The target was holo-[acyl-carrier-protein] synthase: MIYGIGLDITELKRIASMAGRQKRFAERILTRSELDQYYELSEKRKNEFLAGRFAAKEAFSKAFGTGIGRQLSFQDIEIRKDQNGKPYIICTKLSQAAVHVSITHTKEYAAAQVVIERLSS

The starting binder was a nanobody, numbered sequentially along its chain: EVQLVESGGGVVQPGGSLRLSCAASGFTFSEHSMYWYRQAAGIERELIASIFDGGGASYVDSVKGRFTISRDNSENTMYLQMNSLRAEDTGLYYCATILVRGRIQDLVWGQGTLVTVSS

Predicted structure:
């Protein structure tokens, strides 16, 4: 049963601007594991990576139903890749659920869609 | 069967220290991130520290600088060193992990170990 659906689109320029303006912006958005990957990338790919993860976590928060805030932080959400390179999400606030994510980029935008399925026991 | 067993809780005075342990079994420990949560009376469990399978740790602001999470993959054990304890640190401390099977994720908990900080 679908628990929630979320979609987010964000501008790469906006992410680059926030990262340049705010000290430790990437550290607030990314988990430690994601941050380690981020620092190994070229500057161009760093912005794409950060924008994609930001969009995915915002989409997740919409599917979860609370948005990012007191009940759900960026640090509660981590995007990983399976053996085929397909992204998946783990979340410390969610149990007995399937989470589906798709992330895409253009030259100007990153977008992500999340579907959360609640499982019957 | 997945099991997480916490130990090391007790009664301590403010400013004191405790070291919690979490013995894990039934899954490949080294491939999973591990978490410490705490629950004060009348409050929801809160994530306080994480230690990732690839290394590195993360903490909430209220414990940063006082608590240190660590792991020993050869002994399938996670630790929480708690220093400079305060009365507000009183509560049940749980270790946890997330198991992912296909697209299904499942948050698995231990039984909890009680920490009481009182003068």
């Amino acid at each position: 049963m679908i628990y929630g659906i979320g979609l987010d689109i964000t501008e790469l320029k906006r992410i680059a601007s926030m990262a340049g303006r705010q000290k430790r912006f990437a550290e607030r958005i990314l988990t430690r594991s994601e941050l380690d990957q981020y620092y190994e990338l070229s500057e161009k790919r760093k912005n794409e990576f950060l924008a994609g993860r930001f969009a995915a976590k915002e989409a997740f928060s919409k599917a979860f139903g609370t948005g990012i805030g007191r009940q759900l932080s960026f640090q509660d959400i981590e995007i990983r890749k399976d053996q085929n390179g397909k992204p998946y999400i783990i979340c410390t606030k969610l149990s007995q659920a399937a989470v589906h994510v798709s992330i895409t980029h253009t030259k100007e935008y990153a977008a992500a869609q999340v579907v959360i399925e609640r499982l019957s026991s | 069967e997945v099991q997480l067993v916490e130990s090391g809780g007790g009664v301590v005075q403010p400013g004191g220290s405790l070291r919690l342990s979490c013995a894990a079994s039934g899954f490949t420990f080294s491939e999973h991130s591990m978490y410490w949560y705490r629950q004060a009376a009348g409050i929801e469990r809160e994530l306080i520290a994480s230690i990732f399978d690839g290394g590195g740790a993360s903490y909430v602001d209220s414990v940063k600088g006082r608590f240190t999470i660590s792991r020993d993959n050869s002994e399938n054990t996670m630790y929480l060193q708690m220093n400079s304890l305060r009365a507000e640190d009183t509560g049940l401390y749980y270790c946890a992990t997330i198991l992912v099977r296909g697209r299904i994720q499942d948050l698995v908990w231990g039984q909890g170990t009680l920490v009481t900080v009182s003068s």

Every structure and every effect on binding described here was predicted by computation, not measured.

## Candidate 1: F52L and D106R

F52L put a smaller hydrophobic side chain in the binder's CDR2 loop, and D106R reversed a charge in CDR3. Neither old residue had assignable contacts, because the starting design could not be placed reliably on the target. The candidate ranked about the same. It had no dependable pose either, and the start remained the working design.

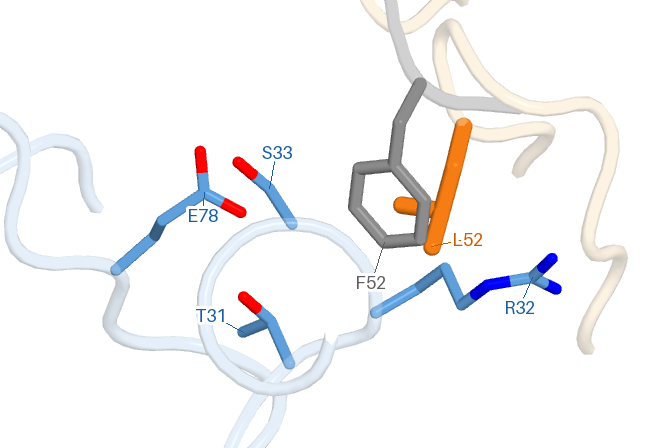
F52L is shown with target T31, R32, S33 and E78, the old side chain in gray, the new one in orange and target residues in blue. Here and below, any dashes link polar atoms that lie close in one sampled model; some don't hold up in repeat predictions, and the text doesn't count them.

## Candidate 2: F52Y

F52Y added a hydroxyl to a binder ring that still had no identifiable partners. Computed binding went up, and this became the working design. The nanobody now took a defined position, with Y52 against target T31, R32, S33 and E78. Tyrosine probably suited this polar patch by combining a broad packing surface with a polar tip.

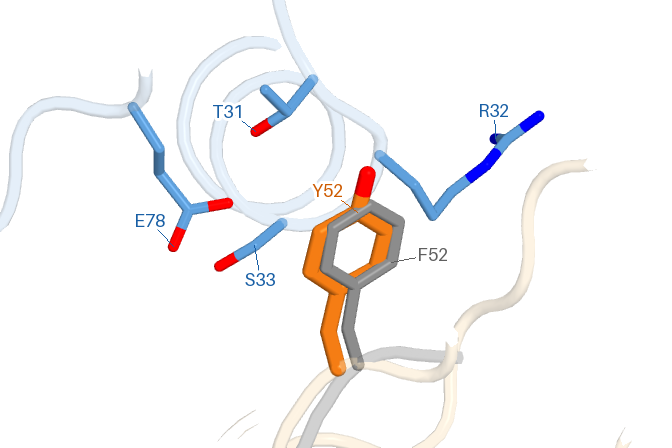
F52Y appears beside target T31, R32, S33 and E78.

## Candidate 3: Q105N and D106N

In CDR3, Q105N shortened a side chain that hydrogen-bonded to the backbone of target I89 and C91, while D106N neutralized one that bonded to target S95 and Q96. The ranking hardly moved, and neither edit was kept. N105 preserved the glutamine's bonds, but N106 only grazed its neighbors. New contacts elsewhere, including a backbone bond between binder R103 and target V99, may have offset that loss.

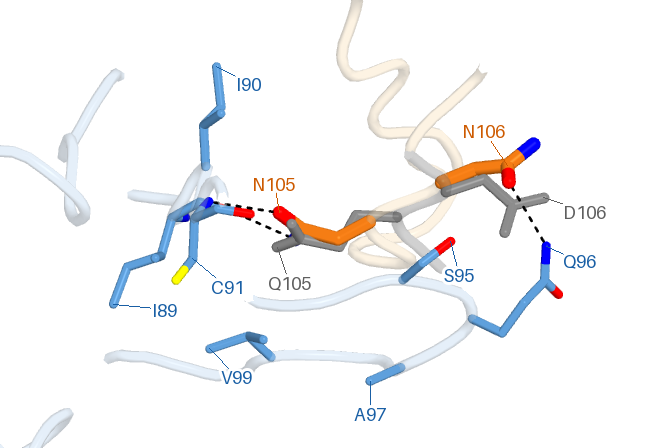
Q105N and D106N are drawn with target I89, C91, S95 and Q96.

## Candidate 4: Q105N and L107I

Q105N again shortened the amide reaching target I89 and C91, this time alongside L107I, at a residue whose backbone bonded to target S95. This pair ranked higher and was carried forward. N105 bonded to the backbone of target C91 and L94, I107 added packing against target L94 and S95, and binder R103 gained a salt bridge to target D82. A closer fit of CDR3 was the likely reason, though neither edit was tested alone.

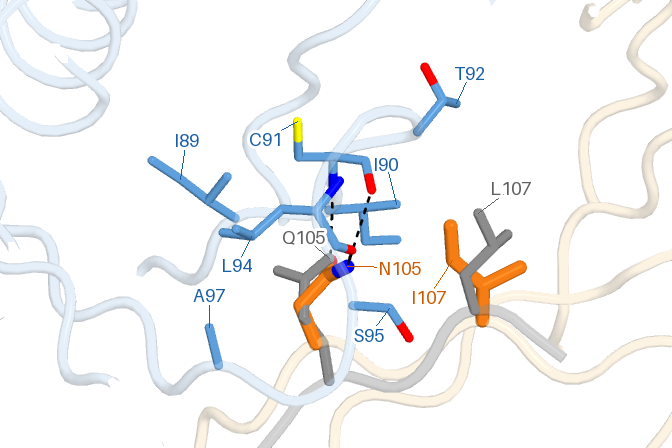
Q105N and L107I are shown among target I89, C91, L94 and S95.

## Candidate 5: D106Q

Binder D106 hydrogen-bonded to target S95, and D106Q replaced it with a longer, neutral amide. Computed binding went down sharply, so the aspartate stayed. Q106 made only glancing contact with target S95 and Q96, and binder N105 switched a bond from target L94 to I89. Candidate 3 had lost the S95 bond without a net penalty, so glutamine's extra length may have mattered more than that bond.

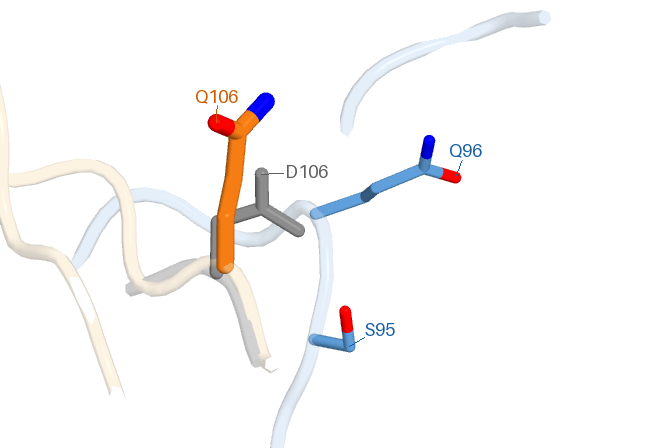
D106Q is seen with target S95 and Q96.

## Candidate 6: Y35M, Y52L, D53N and N105S

Y35M removed a CDR1 ring resting on target T92, and Y52L removed the ring against target R32 and S33. D53N neutralized the salt-bridge partner of target R80, while N105S shortened the side chain bonded to target C91 and L94. The candidate ranked far lower and was dropped. No reliable pose remained, perhaps because all three loops were disturbed, but no single edit could be blamed.

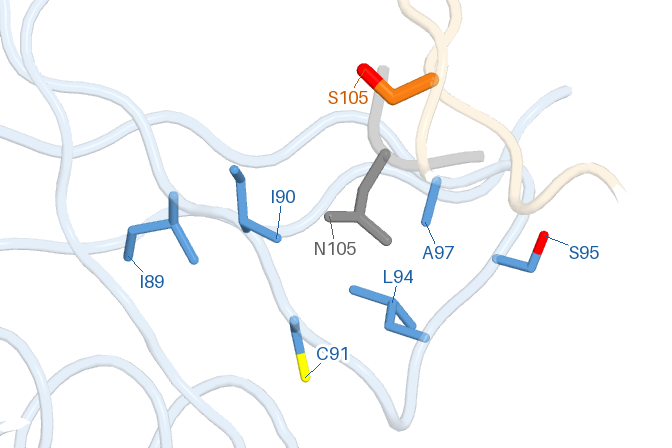
N105S is shown near target C91, L94 and A97, with the variant laid onto the earlier design's pose.

## Candidate 7: N105L

N105L exchanged the amide that bonded to the backbone of target C91 and L94 for a hydrocarbon of similar size. It ranked lower, and the working design kept N105. Leucine retained the main-chain bonds to target Q96 and A97 and packed against target I90, C91 and V99. That packing apparently could not repay the lost side-chain bonds, as covering backbone polar groups without giving them partners is costly.

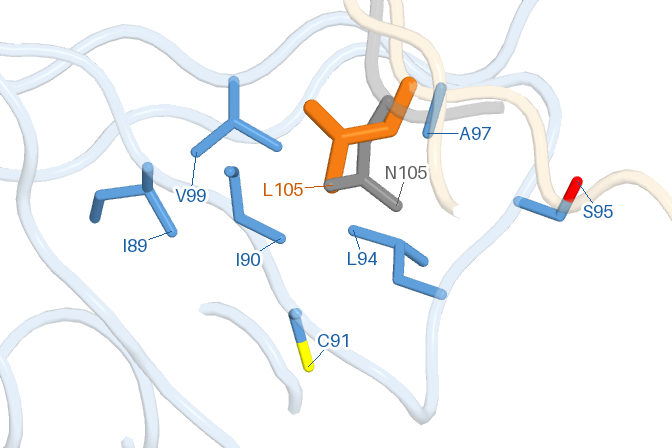
N105L is drawn among target I90, C91, L94 and V99.

## Candidate 8: Y52E, V100M, I104Y and I107Y

Y52E put an acid in place of the ring on target R32 and S33. V100M, I104Y and I107Y enlarged CDR3 residues that lay against, respectively, target Y88; target Q96, A98 and L119; and target L94 and S95. Computed binding fell steeply, and the edits were discarded. The binder could no longer be placed with confidence. Crowding along CDR3 and loss of the ring were both plausible causes.

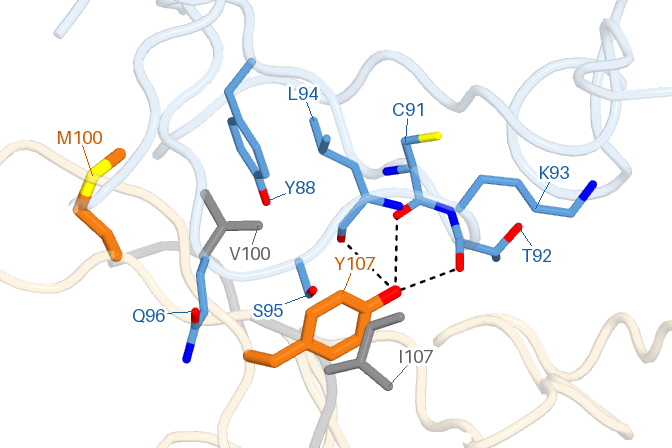
I107Y and V100M appear with target Y88, T92, L94 and S95.

## Candidate 9: S33D and I107T

S33D added a negative charge where binder S33, in CDR1, hydrogen-bonded to target R80. I107T made the side chain on target L94 and S95 smaller and more polar. The pair ranked far below the working design and was set aside. Its pose was too uncertain to yield contacts. Aspartate might have been repelled by nearby target E78, or threonine might have packed poorly.

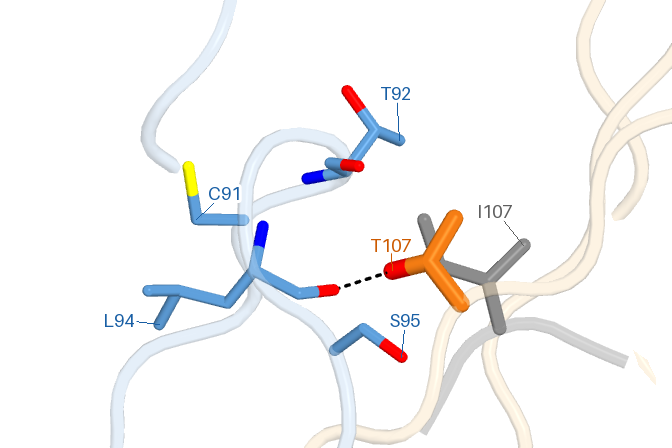
I107T is shown beside target C91, T92, L94 and S95.

## Candidate 10: D53W

D53W traded the binder's salt-bridge partner for target R80 for a large aromatic ring. Computed binding went down, leaving D53 in place. Tryptophan lay against target S33 and R80, but the bonds from binder S33 to target R80 and from binder Y37 to target T92 disappeared, as did Y52's packing on target R32. The ring seemed both to forfeit a charge pair and to unsettle its neighbors.

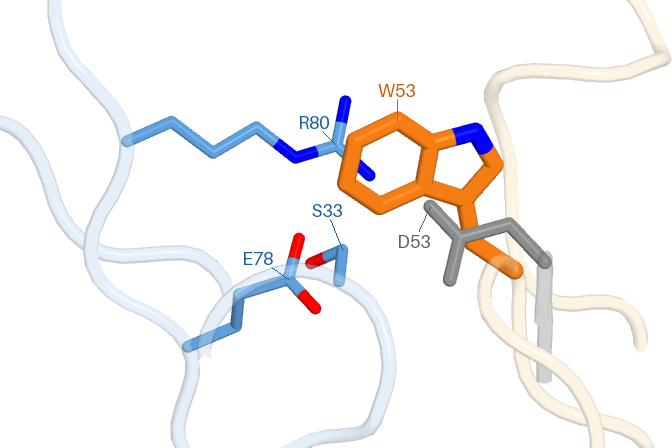
D53W is drawn with target S33, E78 and R80, with the old binder laid onto the new pose.

## Candidate 11: S33N

S33N replaced the binder hydroxyl that bonded to target R80 with an amide. This candidate ranked far higher and became the working design. N33 bonded to both target E78 and R80. Binder D53 also gained a bond to target S33, and the backbone of binder E31 gained one to target R80. An amide can donate and accept hydrogen bonds at once, which probably suited these oppositely charged neighbors.

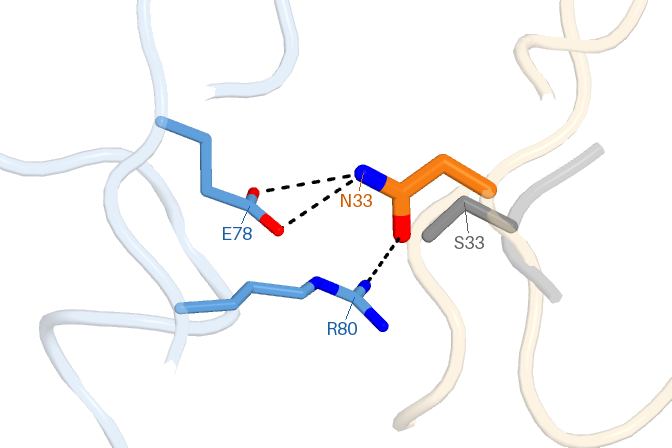
S33N is seen with target E78 and R80.

## Candidate 12: N33H

N33H placed an imidazole ring where the binder's amide bridged target E78 and R80. The result ranked lower, so N33 was retained. Histidine still bonded to target E78 but not to R80. Binder E31 also lost its bond to target R80, and Y52 lost some packing. The site appeared to prefer a compact group able to reach both partners.

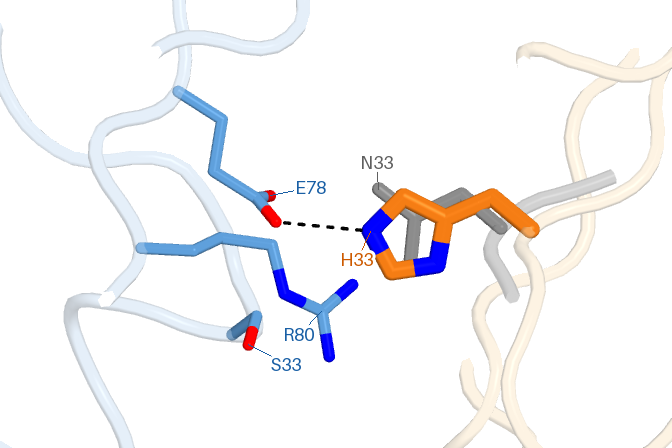
N33H appears near target S33, E78 and R80.

## Candidate 13: R103N and I107F

R103N shortened a residue that formed a salt bridge with target D82 and lay on target Y88 and H100. I107F enlarged the one against target L94 and S95. Computed binding dropped, and neither edit was adopted. N103 bonded to target H100 but gave up D82 and Y88. F107 added contact with target T92, while binder N105 and D106 lost their bonds to target L94 and S95. Either edit could have caused the decline.

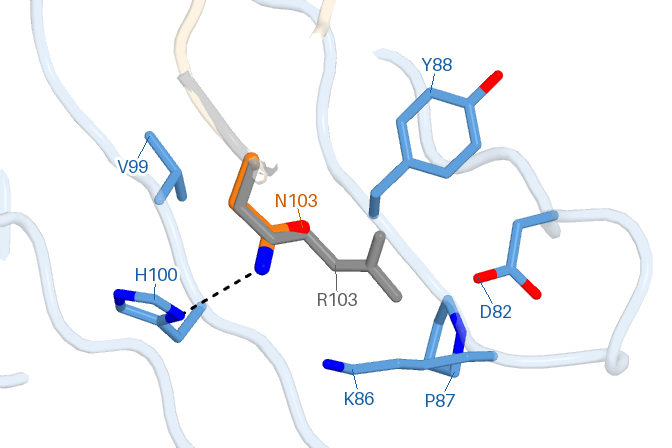
R103N is shown with target D82, Y88, V99 and H100.

## Candidate 14: S58T, I98V, R103Y and D106N

S58T altered a CDR2 residue with no lasting target contact, and I98V trimmed a CDR3 side chain on target I90 and T92. R103Y removed the charge paired with target D82, and D106N neutralized the partner of target S95. Together they ranked higher, and all four entered the working design.

Y103 hydrogen-bonded to target K86 and packed against K86, Y88 and H100. N106 bonded to the backbone of target Q96, V98 kept the same partners, and T58 stayed uninvolved. Replacing a positive charge near a target lysine with a hydrogen-bonding ring may have helped, but the edits' contributions could not be separated.

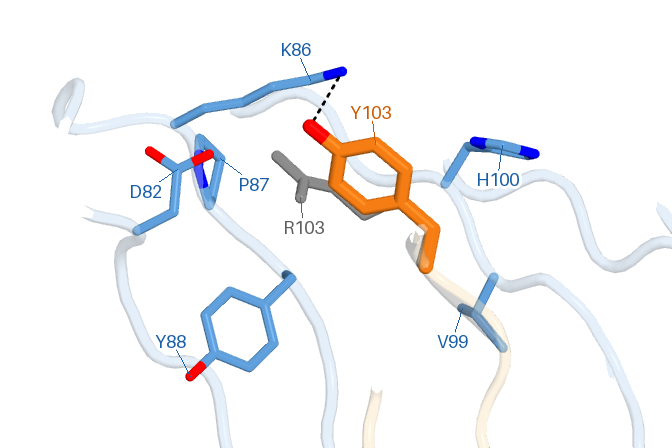
R103Y is drawn among target D82, K86, Y88 and H100.

## Candidate 15: I104V

I104V took one carbon from a binder side chain resting on target A98 and L119. Computed binding was essentially unchanged, and the working design kept isoleucine. Valine held both contacts and also touched target Q96, suggesting that either branched hydrophobic residue could cover this patch.

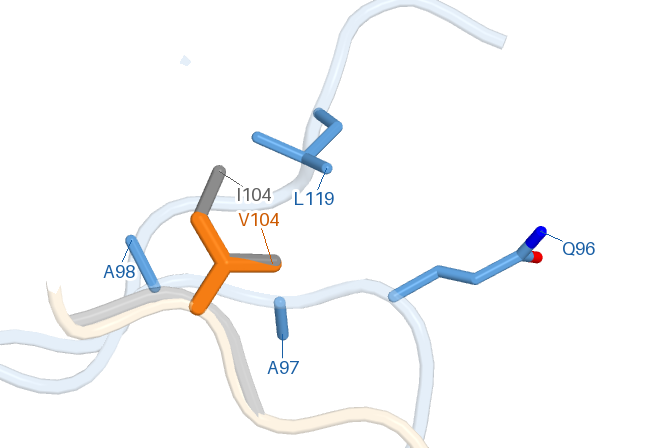
I104V is seen beside target Q96, A97, A98 and L119.

## Candidate 16: N33S, D53T, Y103N and I107S

N33S shortened the bridge between target E78 and R80, and D53T removed the acid bonded to target S33 and R80. Y103N took away the ring on target K86, Y88 and H100, while I107S shrank the residue on target T92, L94 and S95. This combination ranked lower and was not kept.

Binder S33 reached only target R80, T53 had no steady partner, and N103 lost the ring's packing. New hydrogen bonds from binder S107, Y37 and N103 apparently did not make up the difference.

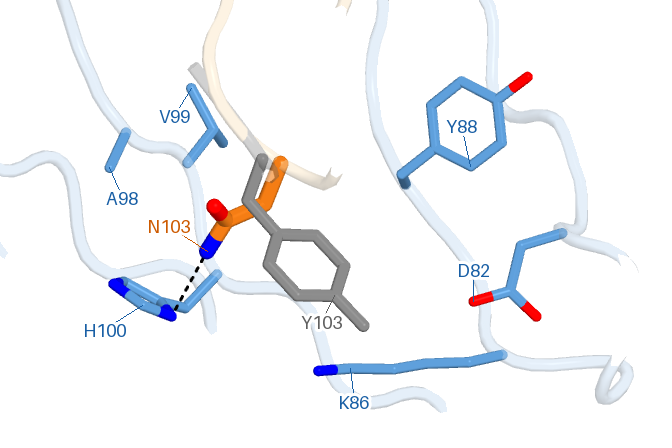
Y103N appears with target K86, Y88, V99 and H100.

## Candidate 17: Y35T and D53E

Y35T removed the binder ring on target T92, and D53E lengthened the acid bonded to target S33 and R80. Computed binding went down, so both were left behind. E53 preserved those bonds but came close to the like charge of target E78. Meanwhile, neither T35 nor binder I107 packed against target T92. Repulsion, lost packing or both could have been responsible.

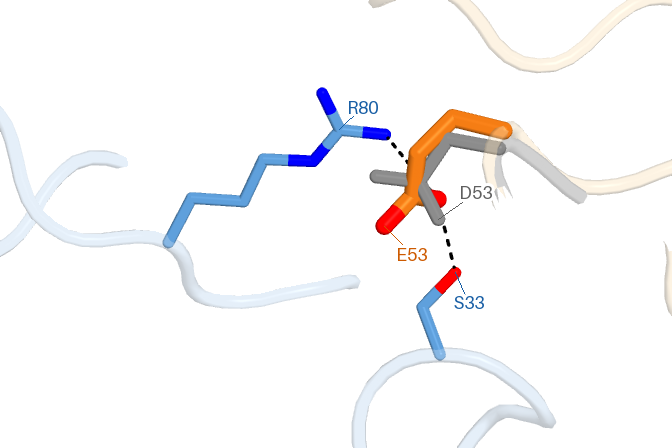
D53E is shown with target S33 and R80.

## Candidate 18: Y35I and N105I

Y35I replaced the ring on target T92, and N105I replaced the amide bonded to the backbone of target C91 and L94. The candidate ranked below the working design, which stood. I35 only brushed target T92, and I105 packed against target I89, L94 and V99 without side-chain hydrogen bonds. This echoed the unfavorable trade in candidate 7, although the missing ring may also have contributed.

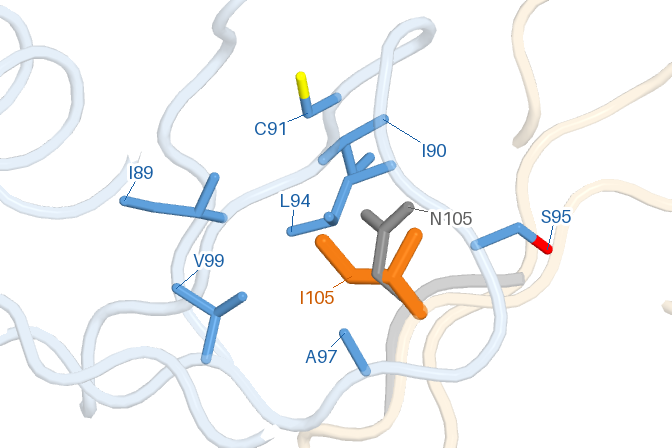
N105I is drawn among target I89, C91, L94 and V99.

## Candidate 19: G56W

G56W added a bulky ring at a CDR2 glycine that scarcely reached target R32. Computed binding went down, and the glycine stayed. W56 did pack against target R32, so the contacts did not explain the decline. Glycine permits backbone shapes that other residues resist, and the loop may have needed that freedom.

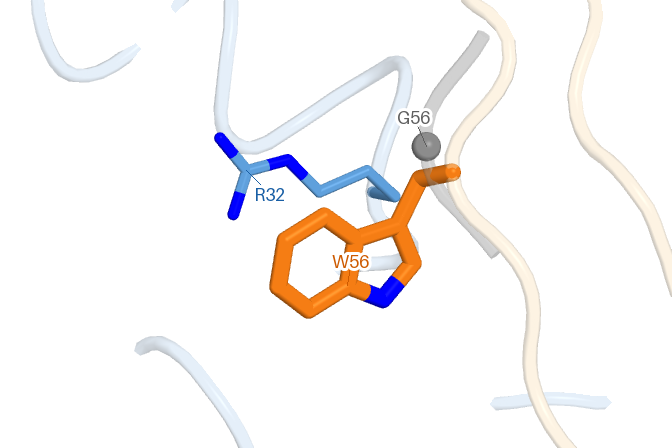
G56W is seen next to target R32.

## What the predictions favored

The best design overall was candidate 14, which ranked far higher than the start and had a confidently predicted interface. It carried S33N, F52Y, S58T, I98V, R103Y, Q105N, D106N and L107I.

Its sequence was: EVQLVESGGGVVQPGGSLRLSCAASGFTFSEHNMYWYRQAAGIERELIASIYDGGGATYVDSVKGRFTISRDNSENTMYLQMNSLRAEDTGLYYCATVLVRGYINNIVWGQGTLVTVSS

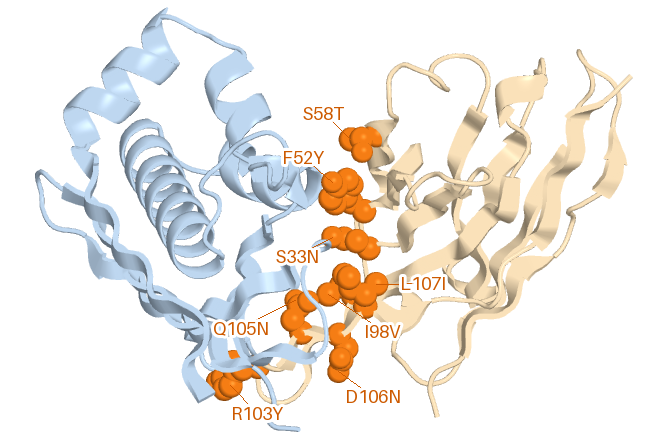
The whole final complex is shown with the target in pale blue, the binder in pale orange and side chains that differ from the start as orange spheres.

In CDR1 and CDR2, the predictions favored well-matched polar side chains. The clearest evidence came from single edits: asparagine at binder position 33, bridging target E78 and R80, and tyrosine at 52, against target T31 and R32. The best design also kept a short acid at 53 for target R80, tyrosine at 35 on target T92, and glycine at 56.

In CDR3, they favored main-chain pairing with target Q96, A97 and V99, and an amide at binder position 105 to bond with the target backbone. Valine or isoleucine at 98, 100, 104 and 107 supplied the surrounding packing. Tyrosine at 103 and asparagine at 106 were favored only as part of a group.

The changes to avoid, by these predictions, were a hydrophobic residue at binder position 105, glutamine at 106, histidine at 33, and tryptophan at 53 or 56. Combined edits also cautioned against acids at 33 or 52 and against enlarging several CDR3 side chains at once. Added bulk did not raise computed binding when it came at the cost of a well-placed polar group.